An arginine on an exposed β-strand was the landmark of this site on an alpha/beta fold family hydrolase from Hydrogenophaga intermedia. Arginine offers a partner both a charged, hydrogen-bonding tip and a hydrocarbon stem to lean on, and several parts of a 64-residue minibinder converged on this one.

Target sequence: MASEALHMARAGKGDPLVMVHGYLGGSSQWTAELQALGAHLDVIAPDLPGFGKSRHLTSPDRIEGYASAVLHALDQLGVQRFHLLGHSMGGMIVQEMVRLAPTRVDRLVLYGTGPLGLLPGRFETMERSRERLAEDGVSSFSVQ

Starting binder: MVRAYFLRNEDGEVVALAVFLGGDSSVPVKLARALNLTVERRDVTREEFRRYVRELFEEGTVTL

This is the structural model for those sequences.
């Protein structure tokens, strides 16, 4: 079951930075960041399976599937070590990438992410995310 | 204003940043425990946070 290659928006040279979009997003959400950060970094923004220009690929039903797909795509590009930024659902995905491959991630940014928890975190409904916001003061868009 | 979390290694370098929707979160504490980091919380503007993100990636740490 070889994965077809994920579409990647990519700009710049230097240390790799991987930017992971969230639910309802795509690599196109990073256009300004590719331009700005690409001045000093090799910025890579995948379209997750089922999103953007990877919309023809089957979406995983769990965060772990997205994390594995991104790591596999980076392996195919020969990108072994990288910085990570994740937005919203993408923040959950990058946390799982750190769990799976901790020595490959140099610096990490979580932006607008709901709590995944370092296991047993799972995808959750919008209602559960809202309940956790009320309890923990955290807003999350973990949408299945 | 956003509530930002700065995660520091044993050498005092900021190695991770986080902002969450809606306010305080237990996630930075759980993440810091898993990665052996300490947490500093600070309210910053969105513009300041973007600058800290650039600094982290370009310089490898953030000076507050």
């Amino acid at each position: 079951m070889a994965s077809e290659a994920l579409h990647m928006a990519r700009a710049g040279k230097g240390d790799p930075l991987v930017m992971v979009h969230g639910y309802l997003g795509g690599s196109s959400q990073w256009t300004a960041e590719l331009q700005a950060l690409g001045a000093h970094l090799d910025v890579i923004a995948p379209d997750l399976p089922g999103f953007g220009k990877s919309r023809h690929l089957t979406s995983p039903d769990r965060i772990e599937g997205y994390a594995s797909a991104v790591l596999h795509a980076l392996d195919q590009l020969g990108v072994q070590r990288f910085h990570l930024l994740g937005h919203s659902m993408g923040g959950m995905i990058v946390q799982e990438m750190v769990r799976l491959a901790p020595t490959r991630v140099d610096r990490l940014v979580l932006y607008g992410t709901g709590p995944l928890g370092l296991l047993p975190g799972r995808f959750e409904t919008m209602e559960r995310s809202r309940e956790r916001l009320a309890e923990d003061g955290v807003s999350s868009f973990s949408v299945q | 204003m956003v509530r930002a979390y700065f995660l520091r290694n044993e050498d005092g370098e900021v190695v991770a940043l986080a902002v969450f929707l809606g306010g305080d979160s237990s996630v930075p504490v759980k993440l810091a425990r898993a990665l052996n980091l300490t947490v500093e919380r600070r309210d910053v503007t969105r513009e300041e946070f973007r600058r800290y993100v650039r600094e982290l990636f370009e310089e490898g740490t953030v000076t507050l």

The binder's second strand paired with the target backbone at L108, L110 and G112, while its second helix lay across target L37, H40, V109 and Y111. The arginine, R107, met binder V15, L56, F57 and G60. All structures and changes in binding described here were predicted by computer, and none was measured. Each variant was made from the best design so far, called the parent, and every mutation was in the binder.

## Variant 1: L56N

L56N, in the second helix, was expected to reduce affinity sharply. The parent's leucine rested against target R107, but with asparagine there the binder could not be placed with confidence. A shorter, polar side chain probably made a poor substitute for a nonpolar surface beside the arginine's stem. Leucine was retained.

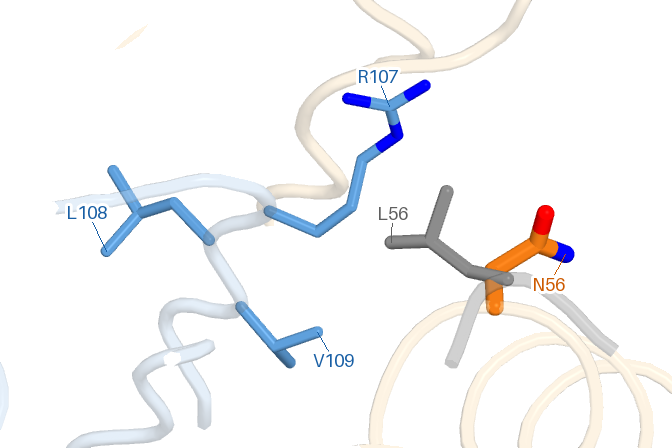
L56N laid onto the parent's pose near target R107, L108 and V109, with the old side chain gray, the new one orange and target residues blue. Here and below, any dashes link polar atoms that lie close in one sampled model; the text goes by what most predictions agree on, which may be fewer bonds.

## Variant 2: G23A

The loop mutation G23A was predicted to leave affinity about the same. Neither glycine nor alanine made a lasting contact with the target, so although the binder shifted, the added methyl group apparently had nothing to engage. The parent was kept.

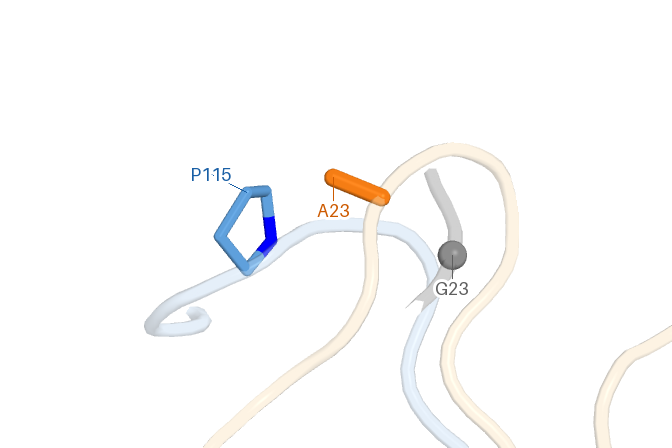
G23A near target P115, with the parent laid onto the variant's pose.

## Variant 3: A18E

A reduction in affinity was expected from A18E, in the second strand. Alanine had sat against target L110, whereas the glutamate variant had no reliable binding arrangement. The likely difficulty was the cost of taking a carboxylate out of water and setting it beside a leucine. The mutation was dropped.

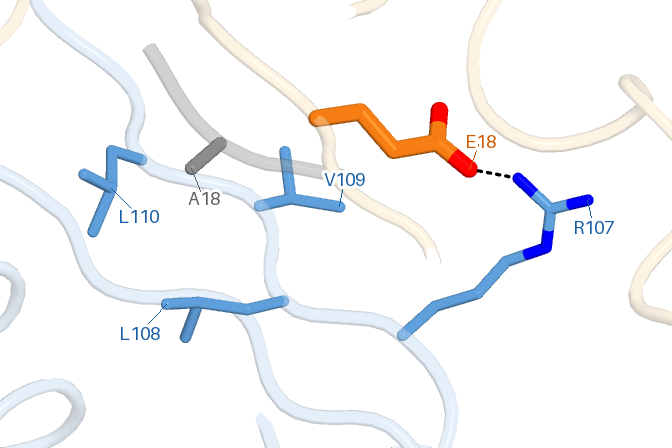
A18E with target R107, L108, V109 and L110.

## Variant 4: E58D

Shortening an acidic side chain in the second helix, E58D, made no appreciable difference to predicted affinity. The pose moved, but aspartate lay against target H40 as glutamate had. That contact seemed to tolerate either length, and the parent stayed as it was.

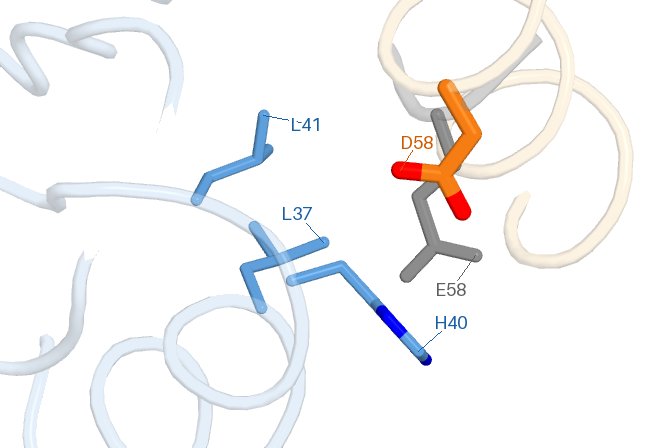
E58D beside target L37, H40 and L41.

## Variant 5: N36G

With N36G, in a loop, expected affinity was essentially unchanged. The position had no steady contact with the target before or after. The binder shifted and its E13 formed a salt bridge with target R107, but this brought no evident net benefit, and the mutation was not carried forward.

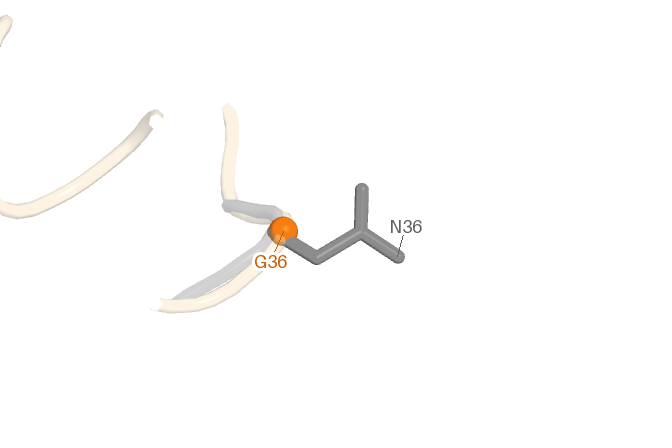
N36G, with the parent laid onto the variant's pose and no target residue near enough to draw.

## Variant 6: V15W

V15W, in the second strand, was expected to enhance affinity. Valine had touched target R107 while its backbone paired with L108. In a shifted pose, tryptophan preserved these interactions, spread onto target V98, D106 and L108, and hydrogen-bonded to the backbone of D106.

An indole combines a broad nonpolar face with an NH donor, which plausibly suited a patch where aliphatic side chains bordered an available backbone carbonyl. This variant became the parent.

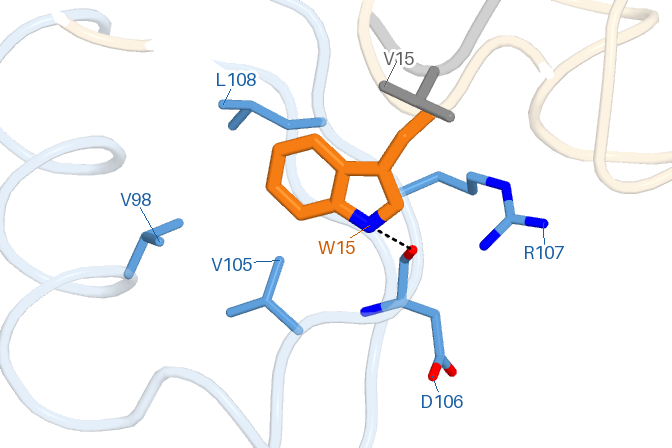
V15W among target V98, V105, D106, R107 and L108.

## Variant 7: V19A

Farther along the same strand, V19A was predicted to enhance affinity. Alanine kept the backbone hydrogen bonds to target L110 and G112 but gave up the contact that valine made with Y111 in this parent. Binder F57 also lost touch with target L41.

These losses did not explain the gain, although a smaller side chain may have let the paired strands settle more comfortably. V19A was carried forward with V15W.

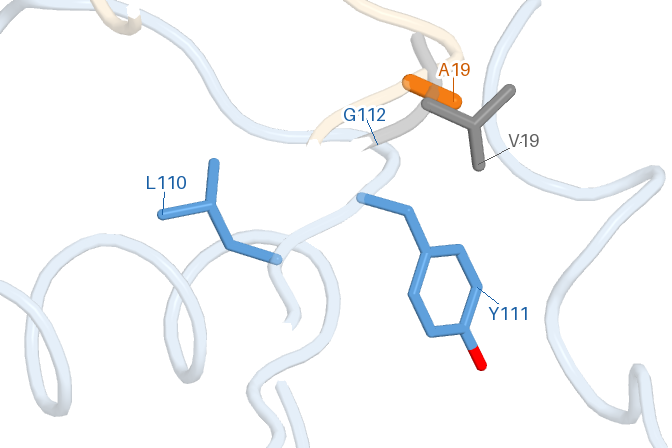
V19A alongside target L110, Y111 and G112.

## Variant 8: L17M

L17M, also in the second strand, was expected to reduce affinity greatly. Binder L17 formed the middle of the strand pairing, with backbone hydrogen bonds to target L108 and L110, and the methionine variant yielded no dependable pose. Methionine can make the same backbone bonds, so the contacts left the cause open. Perhaps the branched leucine supported the strand better than a flexible chain could. The parent was kept.

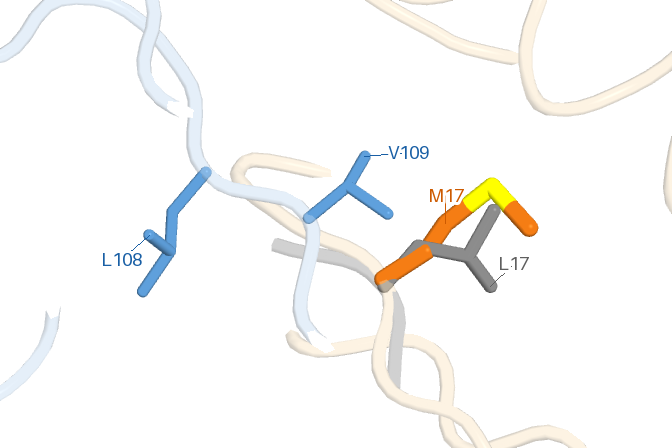
L17M laid onto the parent's pose beside target L108 and V109.

## Variant 9: W15V

Restoring the original valine with W15V brought a large reduction in expected affinity. The contact with target R107 and the backbone pairing with L108 survived, but tryptophan's packing against V98, V105, D106 and L108 disappeared, along with its hydrogen bond to D106. The binder also moved, losing backbone hydrogen bonds from its V14 to target R107 and from its F57 to target H83. Tryptophan thus appeared to steady the interface beyond its own patch, and it stayed.

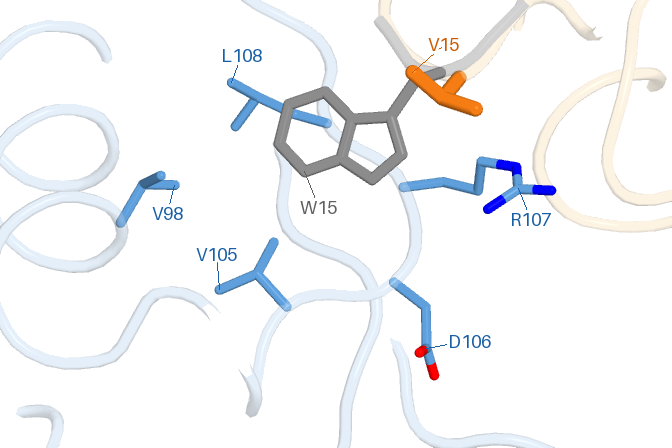
W15V with target V98, V105, D106, R107 and L108.

## Variant 10: W15L

Leucine at the same position, W15L, was expected to reduce affinity. Like valine, it retained only the contact with target R107 and the backbone pairing with L108. Binder E13 lost the salt bridge to R107 that it made in this parent, and binder L35 left target V98.

Renewed contacts of binder A19 with target Y111 and binder F57 with target L41 did not compensate. Hydrophobicity alone seemed insufficient without the indole's reach or hydrogen bond, and W15 was retained.

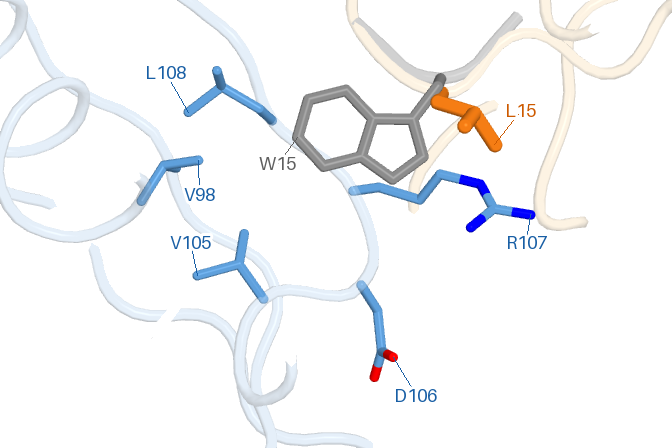
W15L with target V98, V105, D106, R107 and L108.

## Variant 11: L56R

A steep reduction in affinity was predicted for L56R. Where leucine had leaned on target R107, the variant offered another positive charge, and no convincing complex emerged. Repulsion may have contributed, but neutral asparagine had also fared badly, so loss of leucine's nonpolar fit was the simpler shared explanation. The parent was unchanged.

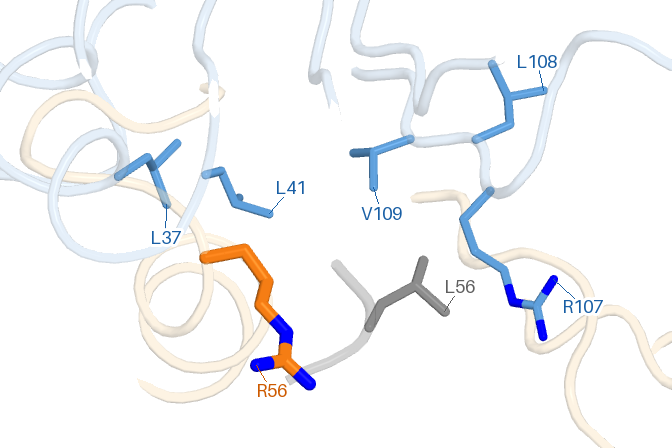
L56R laid onto the parent's pose near target L37, L41, R107, L108 and V109.

## Variant 12: F57E

F57E, in the second helix, was expected to reduce affinity severely. Phenylalanine had nestled among target L17, H83, L85, R107 and V109, with a backbone hydrogen bond to H83. With glutamate, the binder's placement became uncertain. This largely nonpolar hollow probably favored an aromatic ring and gave a carboxylate little in exchange for its lost water. F57 was kept.

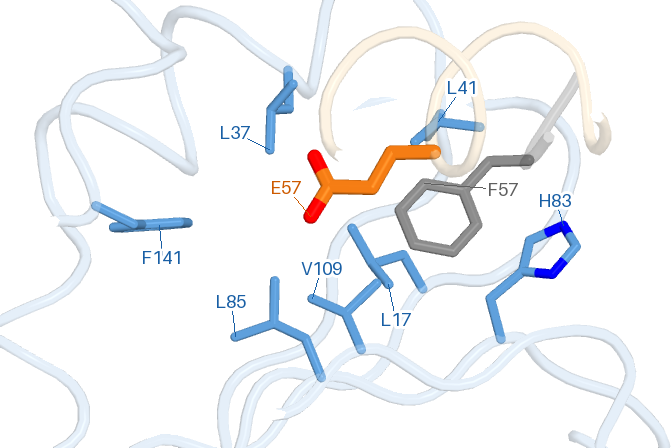
F57E among target L17, L37, L41, H83, L85, V109 and F141.

## Variant 13: A18I

The strand mutation A18I was expected to enhance affinity. Isoleucine lay against target L110, as alanine had, and binder E58 gained a contact with target L41. A larger aliphatic group may have covered L110 more fully, and β-branched residues generally favor strands. Both readings agreed with the poorer result for glutamate here. A18I joined V15W and V19A in the new parent.

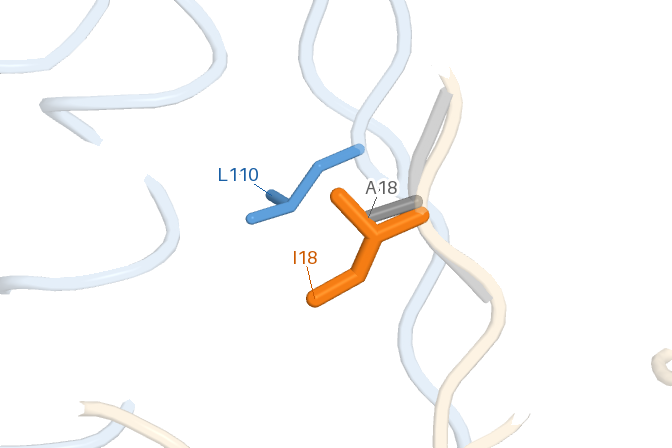
A18I beside target L110.

## Variant 14: L35P

Placing proline in the first helix, L35P, was predicted to reduce affinity markedly. Leucine had touched target V98, whereas proline found no steady partner. In the altered pose, binder W15 parted from target V98 and V105, and binder V14 lost its backbone hydrogen bond to R107.

New contacts of binder F20 and L21 with target G114 and G112, respectively, did not offset this. Proline lacks a backbone NH and may have distorted the helix next to the tryptophan's patch. The variant was set aside.

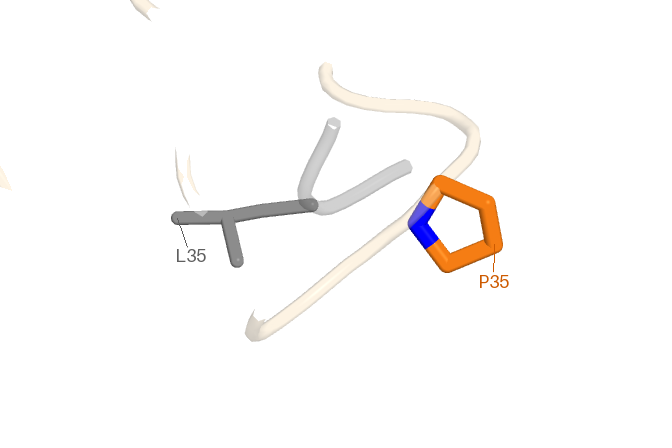
L35P, with the parent laid onto the variant's pose and no target residue near enough to draw.

## Variant 15: F49N

Expected affinity held about level with F49N, in the second helix. Phenylalanine had rested on target Y111, which asparagine only grazed. Meanwhile binder A19 reached Y111 and binder F20 reached target G112. Either these contacts made up the difference or the ring had contributed little. With no clear gain, the parent was kept.

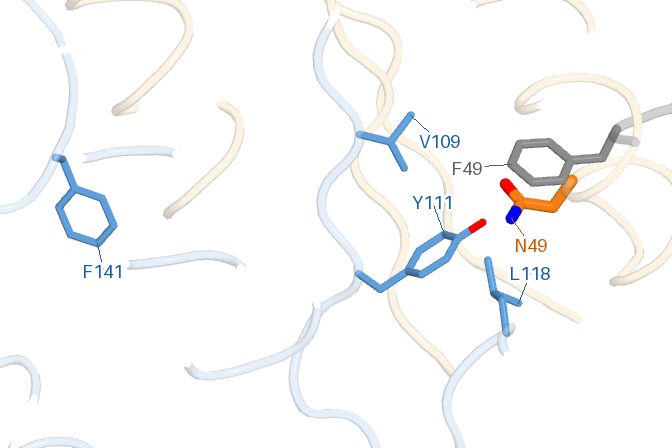
F49N with target V109, Y111, L118 and F141.

## Variant 16: L56W

L56W was expected to reduce affinity substantially. Tryptophan extended leucine's contact with target R107 to L108 and V109 and added a backbone hydrogen bond to R107. Binder A19, F49 and F57 also gained contacts.

However, the pose shifted, breaking the E13 salt bridge and the V14 hydrogen bond to target R107, as well as the packing of binder W15 against target D106. The bulky ring seemingly won its place at the expense of better interactions. Together with asparagine and arginine, it suggested that both size and nonpolar character mattered here, and leucine remained.

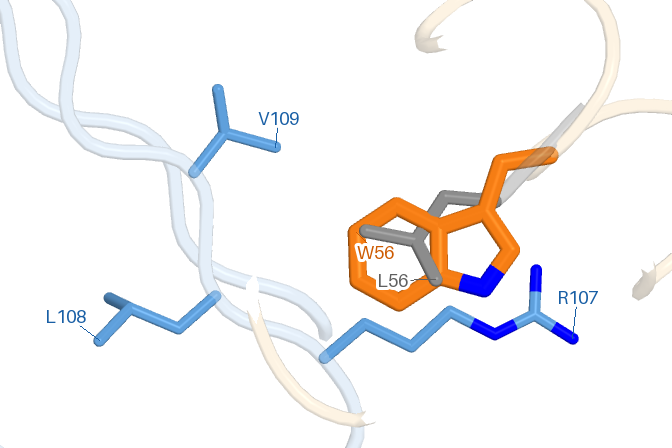
L56W beside target R107, L108 and V109.

## Variant 17: G60Y

For G60Y, in the loop after the second helix, the prediction was greatly reduced affinity. Glycine's backbone hydrogen bond to target R107 gave way to tyrosine packing against H83, D106 and R107, while the binder shifted and its F57 reached target L41. Glycine can adopt backbone angles that are difficult for other residues, and the hydrogen bond may have depended on that freedom. The mutation was not adopted.

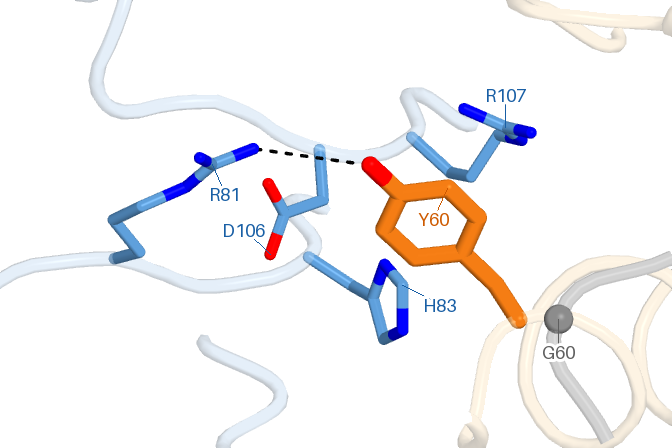
G60Y near target R81, H83, D106 and R107.

## The resulting design

The best design was variant 13, carrying V15W+A18I+V19A, and its predicted affinity was far above that of the starting binder.

Final sequence: MVRAYFLRNEDGEVWALIAFLGGDSSVPVKLARALNLTVERRDVTREEFRRYVRELFEEGTVTL

Its interface was modelled with confidence. All three mutations lay in the second strand, while the unaltered second helix also reached target F141 through V53 and target S142 through R50.

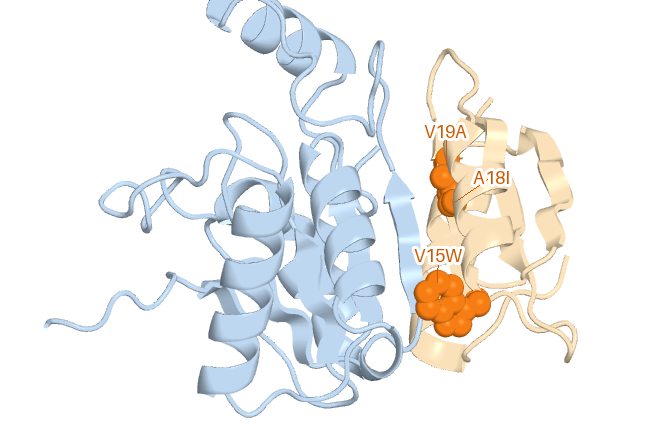
The whole final complex, with the target pale blue, the binder pale orange and the side chains that differ from the start as orange spheres.

## What the target favored

The predictions favored a binder strand paired with target L108, L110 and G112. Along it, they preferred tryptophan at 15 to span V98 and V105 and hydrogen-bond to D106, leucine over methionine at 17, a branched nonpolar residue at 18 against L110, and a small one at 19. In the helices, they favored aromatic F57 in the hollow by target L85 and V109, medium-sized aliphatic L56 against R107, and L35 beside V98. Binder E13, V14 and G60 completed the surroundings of R107 with a salt bridge and backbone hydrogen bonds.

Binder positions 23, 36, 49 and 58 tolerated the single substitution tried at each. The changes to avoid, by these predictions, were acidic residues at 18 or 57, smaller aliphatic residues at 15, polar or oversized residues at 56, proline at 35 and a bulky ring at 60. Extra contacts brought no predicted benefit when they disturbed the arrangement around target R107.